Our target is an N-acetyltransferase domain-containing protein from a Gammaproteobacteria bacterium: MNLAKKSLATSFTTKRLIVRCHEKNDMEPLYEAARESIKQVYPFLPWCHPNYKKNDSKIWLEHSASQWASNNAYNFAIYDKLSGRFIGGCGLNRIDDHPVANLGYWIRSSEMNKGYATEAAIGLIEYGFRNLSFFRIEIIMSVNNPASKLVAEKSGGIFEGILKNRLFLHNTLHDAFLYAVTP

Our starting binder is a nanobody: QVQLQESGGGLVQAGDSLRLSCTTSGSLFSFGEMGWFRQAPGEEREFGASIFYSGYAKYADSVKGRFTISRDNAKNTVYLQMNSLKAEDTAVYYCAARGFSFSSGSVDQRYWGQGTQVTVSS

Co-folded model of the target and the binder:
């Protein structure tokens, strides 16, 4: 697979997607995608709240860059390779000082149910192992989120258990399924 | 390192007002959601109010209309203005903050302050 011309540490491609480090020009497409996706995304990702504004996009872009610079997390914009349409976001978030990351993602609501989440996750897992030297990538989701469970399974995740009270969403504790991928 | 410093608790009469403050040392951390929970003796911690960096606020039904949450982002401080206090508002009030990531809710670890006592006498 021929990755994008950016360094292997900042981007990769899949069959349909370019997945790359955030850029300033992502602010408007991120805002638009977040605004359309509140109903679908907000239940499991509270940042996508009903009053999401362009400034929230700016804050995220700045925070994402800072985390990347400190090697605490590697978050990406997802774009359709042919159309250039913004599809969503994904990332690898380092767990403590271990070579272990949490994988997360969201897909804009108008592009859901097209296999993009699984496609991005598979590529990101490969990128994480090859380019970032992770040895373990975890995918964790509320037991009430069957769509994310399915993505973890289709991405090669192995079920490792139920984590009691692991997630805190909308001021409520949720049990979570733990899936992991190893090289 | 995220640290949460609460202040402003105390003993007041029913009907009085009180303002709680919570300051964090981690400015990037405060970009997420900050809020207040409370715990009466023998009860579980319950949600009171929360606010995002953008100013979007949420309230528990039990305090809606009486409590107002606000934030001063330059000072990394969140405030809880509590008006028309009732005896049932007596509790330890805890400041809470969440980590911030658009990709994953599992990195939204909740951090807690030490708590500040609010006692409302009849």
């Amino acid at each position: 697979m021929n990755l994008a011309k950016k360094s292997l540490a900042t981007s990769f491609t899949t069959k349909r997607l370019i997945v790359r480090c955030h850029e300033k020009n992502d602010m408007e497409p991120l805002y638009e995608a977040a605004r359309e996706s509140i109903k679908q995304v907000y239940p499991f990702l509270p940042w996508c709240h009903p009053n999401y504004k362009k400034n929230d996009s700016k804050i995220w872009l700045e925070h994402s860059a800072s985390q990347w610079a400190s090697n605490n997390a590697y978050n990406f914009a997802i774009y359709d390779k042919l159309s250039g349409r913004f599809i969503g976001g994904c990332g690898l978030n380092r767990i403590d000082d271990h070579p272990v990351a949490n994988l997360g993602y969201w897909i804009r609501s108008s592009e859901m149910n097209k296999g993009y989440a699984t496609e991005a996750a598979i590529g990101l897992i490969e990128y994480g192992f090859r380019n970032l030297s992770f040895f373990r990538i975890e995918i964790i989701m509320s037991v009430n989120n069957p769509a994310s469970k399915l993505v973890a399974e289709k991405s090669g995740g192995i079920f490792e258990g139920i984590l009691k009270n692991r997630l805190f969403l909308h001021n409520t504790l949720h049990d979570a399924f733990l899936y992991a991928v190893t090289p | 390192q995220v640290q949460l410093q609460e202040s402003g608790g105390g003993l007041v009469q029913a009907g009085d007002s009180l303002r709680l403050s919570c300051t964090t040392s981690g400015s990037l951390f405060s970009f997420g959601e900050m809020g207040w929970f409370r715990q009466a003796p023998g009860e579980e911690r319950e949600f009171g109010a929360s606010i995002f960096y953008s100013g979007y606020a949420k309230y528990a039904d039990s305090v809606k209309g009486r409590f107002t949450i606000s934030r001063d982002n330059a000072k990394n401080t969140v405030y809880l203005q509590m008006n028309s206090l009732k005896a049932e508002d007596t509790a330890v009030y805890y400041c809470a903050a969440r980590g911030f990531s658009f990709s994953s809710g599992s990195v939204d670890q909740r951090y807690w302050g030490q708590g500040t006592q609010v006692t409302v006498s009849s």

The site combines a hydrophobic cluster of target residues (Leu30, Trp47, Tyr52 and Trp60), a helix carrying Asp56, Ile59 and His63, and strands bearing Asn75, Asn93, Asn102 and Phe168. The nanobody approaches mainly through its CDR3 loop. Numbering is sequential along each chain, with no antibody scheme.

Every structure and every effect on binding here comes from computer prediction, not measurement. Each round mutates the binder's best version so far, the parent.

## Round 1

We begin in CDR3 with Arg98→Tyr, Ser101→Tyr, Ser104→Leu and Val107→His. Ser104 hydrogen-bonds to target Asn102, Val107 rests on target Asn93, and the other two make only glancing contacts.

The variant underperforms in silico. The pose shifts, bringing Tyr98 against target Phe168 and His107 against target Pro46. Leucine's side chain cannot hydrogen-bond, so losing the link to target Asn102 may contribute.

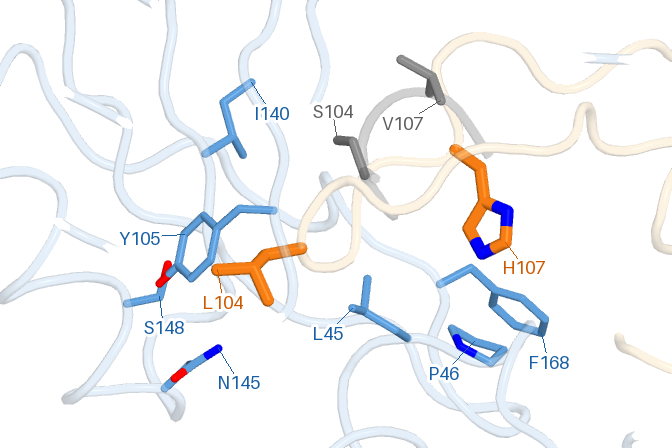
Val107→His and Ser104→Leu near target Pro46, Tyr105 and Ile140, with old side chains gray, new ones orange and target residues blue. Here and below, any dashes link polar atoms that lie close in one sampled model; the text goes by what most predictions agree on, which may be fewer bonds.

## Round 2

Next come Ser106→Gly and Val107→Met. Ser106 hydrogen-bonds to target Asn102 and Arg166 and lies against Ile140, while Val107 meets target Asn93.

In silico, this pair underperforms badly, with no reliable placement on the target. Glycine removes a hydroxyl and may loosen the loop, though the longer methionine could also be responsible.

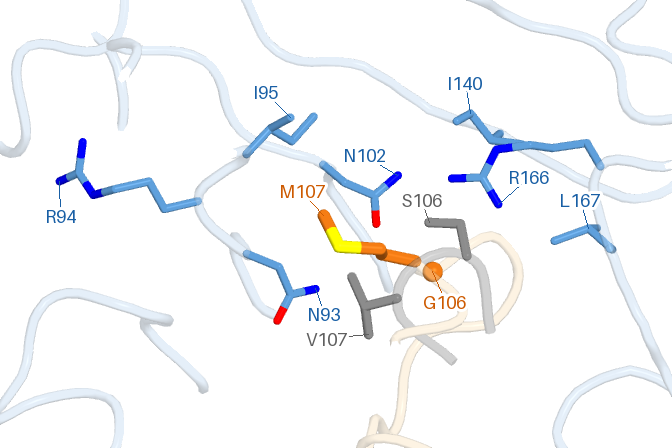
Ser106→Gly and Val107→Met, with target Asn93, Asn102, Ile140 and Arg166.

## Round 3

Now we try Leu28→Met, Tyr53→Arg, Tyr56→Phe and Phe102→Ser. The first three touch the target lightly at most. Phe102, in CDR3, sits in the hydrophobic cluster, its backbone bonded to target Trp47.

The design underperforms by a wide margin in silico, and its pose is uncertain. A small, polar serine would leave the cluster unfilled, making it our leading suspect.

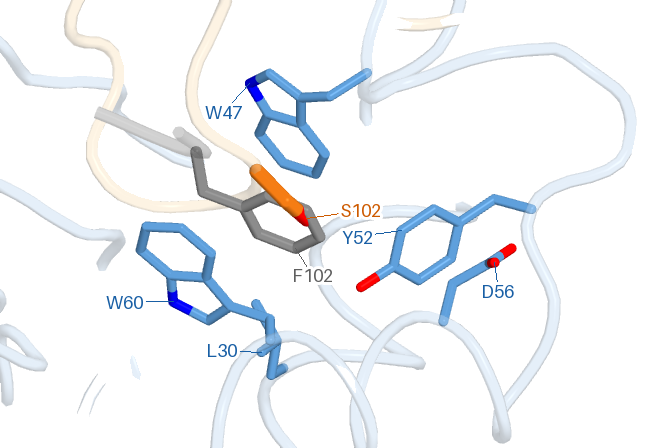
Phe102→Ser, with target Leu30, Trp47, Tyr52 and Trp60.

## Round 4

Ser101→His and Phe102→Lys alter CDR3 neighbors, one brushing target Trp47 and Trp60, the other nestled against them.

Together they underperform the parent in silico. No dependable complex emerges, perhaps because burying lysine's charge among hydrophobic side chains is costly.

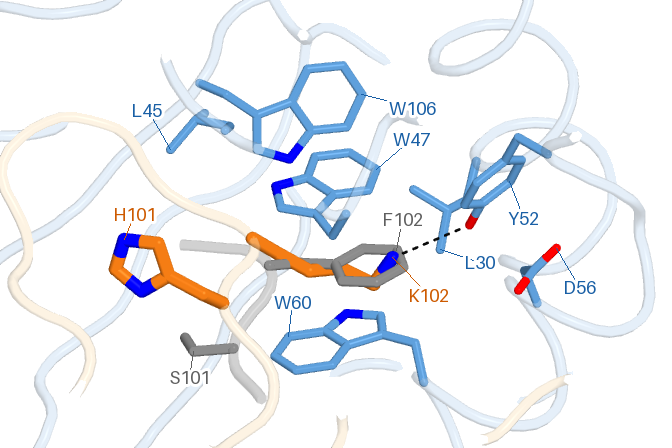
Ser101→His and Phe102→Lys, with target Trp47, Trp60 and Trp106.

## Round 5

What about Tyr56→Lys with Phe102→Ile? Tyr56, in CDR2, grazes target Tyr42, and Phe102 occupies the cluster.

This variant underperforms heavily in silico and cannot be placed with confidence. Isoleucine is hydrophobic, but its branched shape may substitute poorly for a flat ring. The new lysine could matter too.

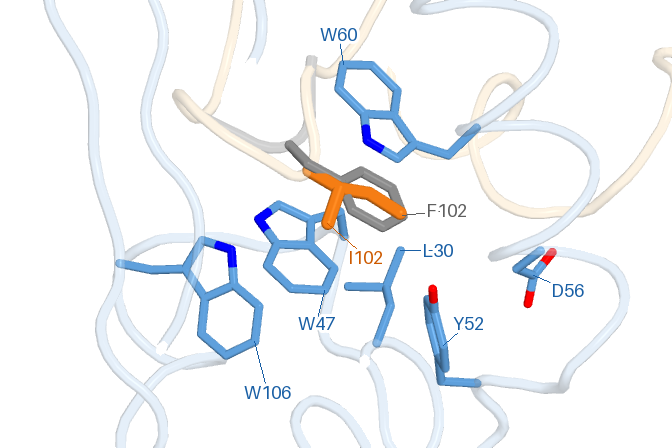
Phe102→Ile, with target Leu30, Trp47, Tyr52 and Trp60.

## Round 6

Here we make Phe100→Leu, Ser103→Thr, Ser104→Gln and Arg110→Phe, all in CDR3. Phe100 leans on target Trp60 and His63. Ser103 hydrogen-bonds to target Asn75, Asn93 and Tyr105, and Ser104 to target Asn102. Arg110 skims target Phe168.

The combination outperforms in silico and becomes the parent. In a shifted pose, Leu100 preserves the old contacts. Thr103 keeps the bond to target Asn75 and adds packing on Gly91, Gln104 lies against target Asn102, and Phe110 meets target Phe168. Binder Ser54 also gains a bond to target Asp56. Closer packing may explain the gain, but we cannot credit any single mutation.

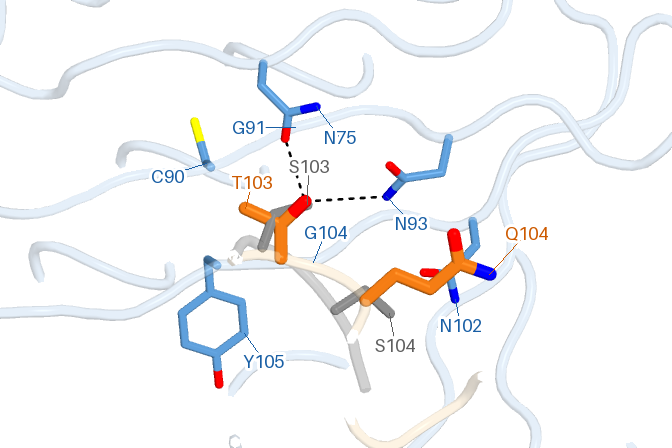
Ser103→Thr and Ser104→Gln, with target Asn75, Gly91, Asn93 and Asn102.

## Round 7

Take Gln109→Tyr and Phe110→Arg. In the parent, Gln109 bonds to the backbone of target Asn165, and Phe110 contacts target Phe168.

The result is a tie in silico, so the parent stays. Arg110 makes no lasting contact, but Tyr109 now rests on target Phe168. One ring may be standing in for the other.

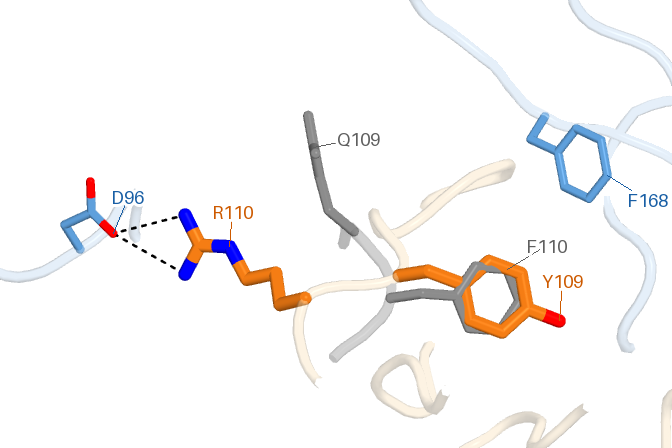
Gln109→Tyr and Phe110→Arg near target Asp96 and Phe168, with the old binder laid onto the new pose.

## Round 8

We turn to Tyr53→Gly, Thr103→Phe, Ser106→Asp and Phe110→Arg. Tyr53 lies on target Ile59, Thr103 bonds to target Asn75, Ser106 brushes target Leu167 through Leu169, and Phe110 meets target Phe168.

In silico, the set severely underperforms. Phe103 spreads across the target's strands but loses the hydrogen bond, and Gly53 loses contact. Asp106 makes a backbone bond to target Arg166, while Arg110 still reaches target Phe168. Broader contact at position 103 may not repay the lost polar pairing.

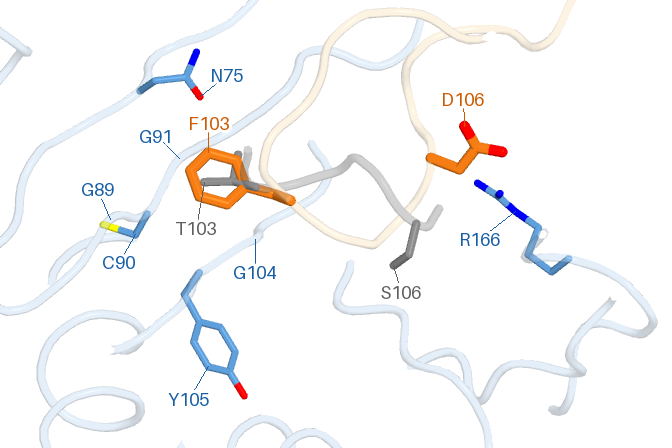
Thr103→Phe and Ser106→Asp, with target Asn75, Cys90, Tyr105 and Arg166.

## Round 9

Consider Ser54→Pro, Ser101→Thr and Phe102→Tyr. Ser54, in CDR2, bonds to target Asp56, Ser101 sits loosely near target Trp60 and Asn93, and Phe102 fills the cluster.

The trio underperforms sharply in silico, leaving the pose unresolved. Proline removes the hydroxyl and constrains the backbone, a plausible cause that we cannot separate from the other changes.

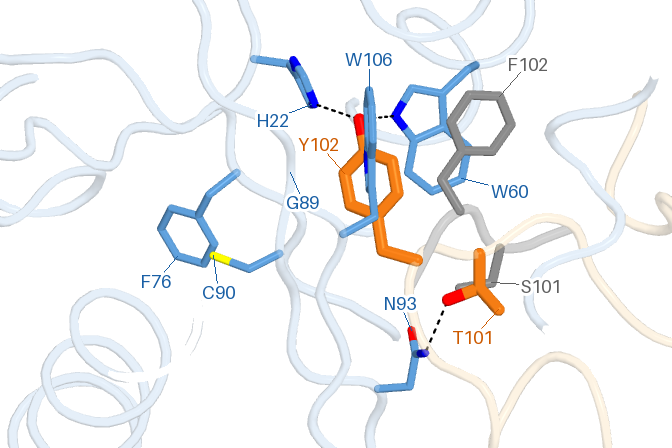
Ser101→Thr and Phe102→Tyr, with target Trp60, Asn93 and Trp106.

## Round 10

Ser30→Arg in CDR1 accompanies Ser101→Asn in CDR3. Ser30 only grazes target His63, and Ser101 is similarly loose against target Trp60 and Asn93.

This pair outperforms in silico, and we carry both forward. Asn101 packs against target Trp60 and hydrogen-bonds to Asn93, while Arg30 finds no steady partner. Elsewhere, binder Gln104 bonds to target Asn93, binder Tyr56 bonds to target Tyr42, and framework Phe47 meets target Phe168. The asparagine, an amide pairing with another amide, seems the likelier contributor.

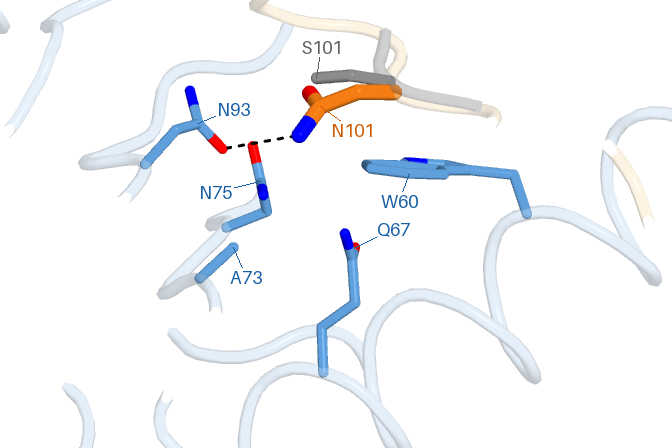
Ser101→Asn, with target Trp60, Asn75 and Asn93.

## Round 11

Outside CDR3, we try Phe29→Ile, Phe52→Thr and Lys58→Glu. Phe29 has no regular contact, Phe52 rests on target Pro46, and Lys58 hovers near target Tyr42, His170 and Asn171.

Again the variant outperforms in silico, giving us a new parent. Glu58, in CDR2, hydrogen-bonds to target Tyr42 and His170, while binder Tyr56 loses its bond to that tyrosine. Ile29 stays out of contact, and Thr52 just brushes target His49. A carboxylate suits these hydrogen-bond donors, so glutamate probably helps, though it is never tested alone.

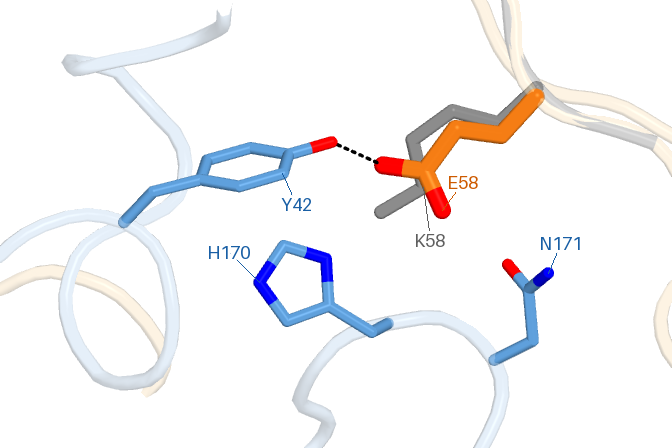
Lys58→Glu, with target Tyr42, His170 and Asn171.

## Round 12

Back in CDR3 come Phe102→Val and Gly105→Arg. Phe102 spans the cluster, and Gly105 passes lightly by target Leu45 and Pro46.

The design underperforms greatly in silico. Val102 retains target Trp47 and Trp60 but misses Leu30 and Tyr52. Arg105 engages target Tyr105, while binder Thr103 and Gln104 lose their bonds to target Asn93. An underfilled cluster and a disturbed loop may both count.

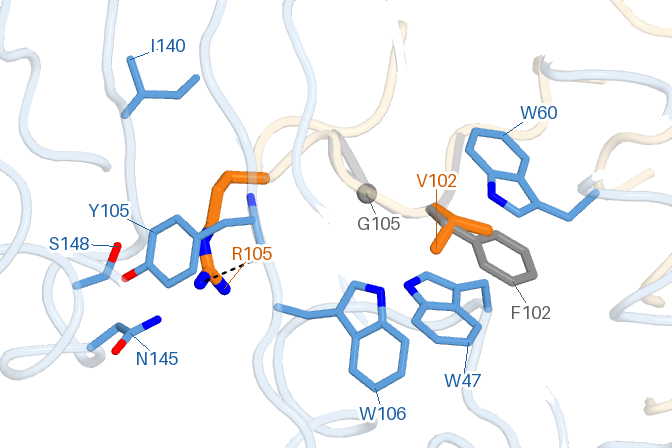
Phe102→Val and Gly105→Arg, with target Trp47, Trp60 and Tyr105.

## Round 13

Now take Ser54→Ile, Leu100→His, Ser106→Asp and Phe110→Leu. Ser54 bonds to target Asp56, and Leu100 lies on target Trp60. Ser106 and Phe110 both contact target Phe168, with Ser106 also reaching Leu169.

In silico, this underperforms the parent by far, and no trustworthy pose appears. The lost hydroxyl at position 54, or a charge beside target Phe168 and Leu169, could be responsible.

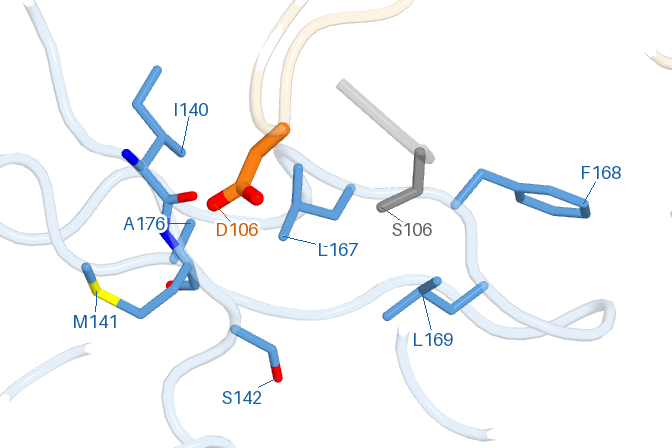
Ser106→Asp near target Leu167, Phe168 and Leu169, with the variant laid onto the earlier design's pose.

## Round 14

The mutations are Leu28→Ile, Phe102→Leu, Gln104→Ser and Val107→Tyr. Leu28 grazes target Asn72, Phe102 sits in the cluster, and Gln104 bonds to target Asn93. Val107 rests on target Leu167, its backbone bonded to Arg166.

The variant underperforms in silico. Leu102 keeps the cluster contacts except target Tyr52, while Ser104 and Tyr107 lose their predecessors' bonds. Binder Arg30 gains a salt bridge to target Glu62, but binder Phe31 leaves that helix. The losses apparently outweigh the new charge pair.

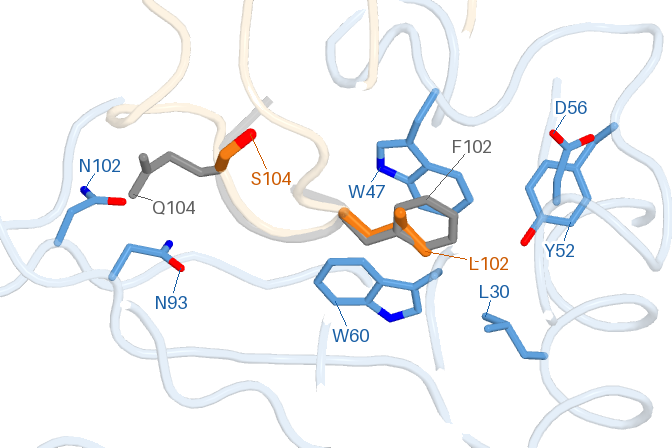
Phe102→Leu and Gln104→Ser, with target Trp47, Tyr52, Trp60 and Asn93.

## Round 15

We pair Phe102→Tyr with Val107→Leu, changing the ring in the cluster and the side chain on target Leu167.

In silico, the variant runs level with the parent, which we keep. Tyr102 preserves the cluster contacts and adds hydrogen bonds to target Tyr52 and the backbone of Asp56. Leu107 extends to target Ile140, while binder Thr103 loses its packing on target Tyr105. The new bonds may merely repay the cost of burying a hydroxyl. Tyrosine can evidently fit, which points toward the other mutations in round 9.

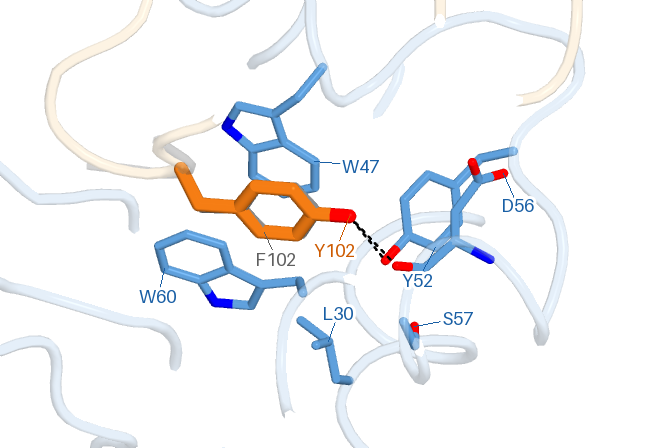
Phe102→Tyr, with target Trp47, Tyr52, Asp56 and Trp60.

## Round 16

Next are Leu28→Val, Phe31→Ile, Tyr59→Trp and Leu100→Lys. Leu28 and Tyr59 hardly reach the target. Phe31, in CDR1, covers target Ile59 and His63, and Leu100 rests on target Trp60.

These changes underperform drastically in silico, yielding no convincing pose. Removing a ring and introducing a charge may spoil the packing along this helix.

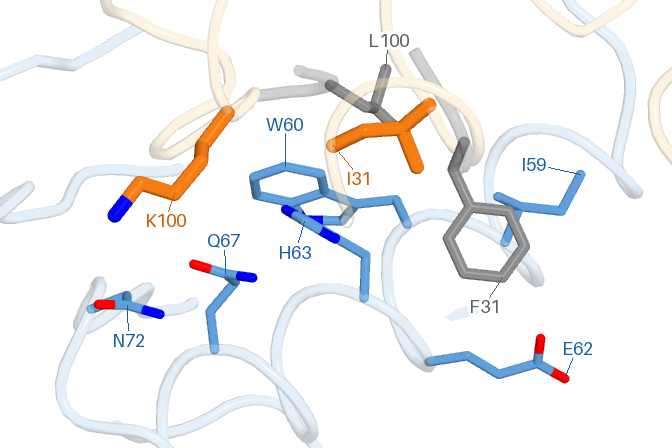
Phe31→Ile and Leu100→Lys, with target Ile59, Trp60 and His63.

## Round 17

Here we have Leu28→Tyr, Glu58→Leu and Phe102→Trp. Leu28 skims target Asn72, Glu58 bonds to target Tyr42 and His170, and Phe102 occupies the cluster.

The outcome is a large underperformance in silico. Leu58 forfeits both bonds, and Tyr28 merely brushes target Gln67. Trp102 keeps the cluster contacts and adds target Asp56, but binder residues 104, 106 and 107 each lose a contact. The larger ring may displace the loop, compounding the loss of glutamate.

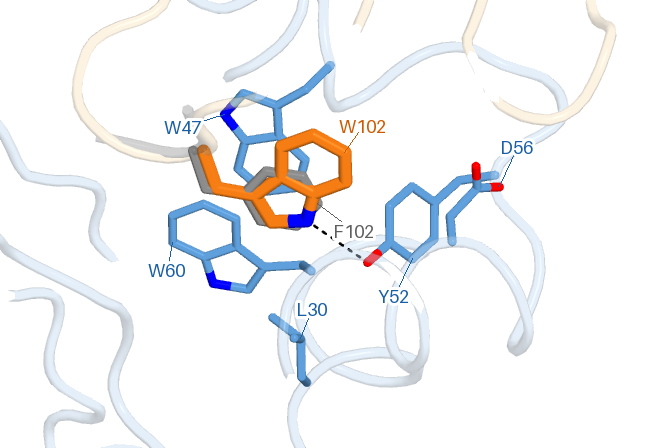
Phe102→Trp, with target Leu30, Trp47, Tyr52, Asp56 and Trp60.

## Round 18

We try Phe31→Tyr, Ser54→Pro, Tyr56→His and Leu100→Tyr. Phe31 and Leu100 lie along the helix bearing target Ile59 and Trp60. Ser54 bonds to target Asp56, and Tyr56 covers target His49, Pro50 and Asn51.

The design substantially underperforms in silico. Tyr31 retains its contacts, and Tyr100 adds a bond to the backbone of target Asp56. His56 trades its packing for a bond to target Tyr42, while Pro54 meets target His49 and loses Asp56. Every replacement of Ser54 accompanies a large drop, suggesting that its bond matters, though other mutations always come along.

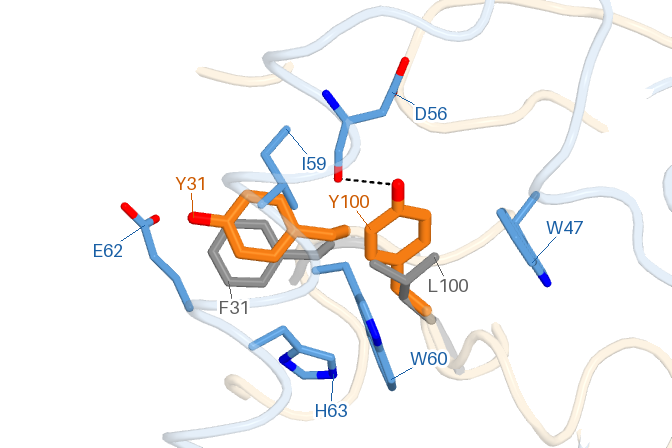
Phe31→Tyr and Leu100→Tyr, with target Asp56, Ile59, Trp60 and His63.

## What this target wants

The best design is the round 11 parent, which also carries the mutations of rounds 6 and 10. It far outperforms the starting nanobody in silico, with a confidently predicted interface.

Its sequence is: QVQLQESGGGLVQAGDSLRLSCTTSGSLIRFGEMGWFRQAPGEEREFGASITYSGYAEYADSVKGRFTISRDNAKNTVYLQMNSLKAEDTAVYYCAARGLNFTQGSVDQFYWGQGTQVTVSS

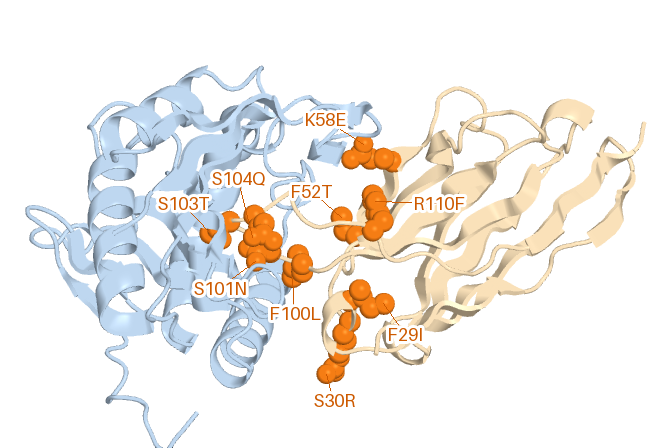
The whole final complex, target pale blue and binder pale orange, with side chains that differ from the start as orange spheres.

The predictions favor a six-membered aromatic ring at binder position 102, filling the cluster of target Leu30, Trp47, Tyr52 and Trp60. Phenylalanine is the choice, and tyrosine can be tolerated. Around it they favor modestly sized polar residues: Asn101, Thr103 and Gln104 all bond to target Asn93, and Thr103 also to Asn75.

Along the helix, the favored design lays hydrophobic Phe31, Tyr53 and Leu100 against target Ile59, Trp60 and His63. CDR2 offers the Ser54 hydroxyl to target Asp56, the Tyr56 ring to the loop at target His49, and the Glu58 carboxylate to target Tyr42 and His170. Target Phe168 is met by binder Phe37, Phe47 and Phe110, with Ser106 and Val107 along its strand.

The predictions disfavor designs with small, aliphatic, charged or oversized residues at binder position 102, bulk at 103 or 105, lysine, histidine or tyrosine at 100, aspartate or glycine at 106, or the loss of Ser54 or Glu58. These warnings all come from combined mutations, so each remains an inference. Above all, the predictions favor keeping the cluster filled and the surrounding hydrogen bonds intact over simply adding contacts.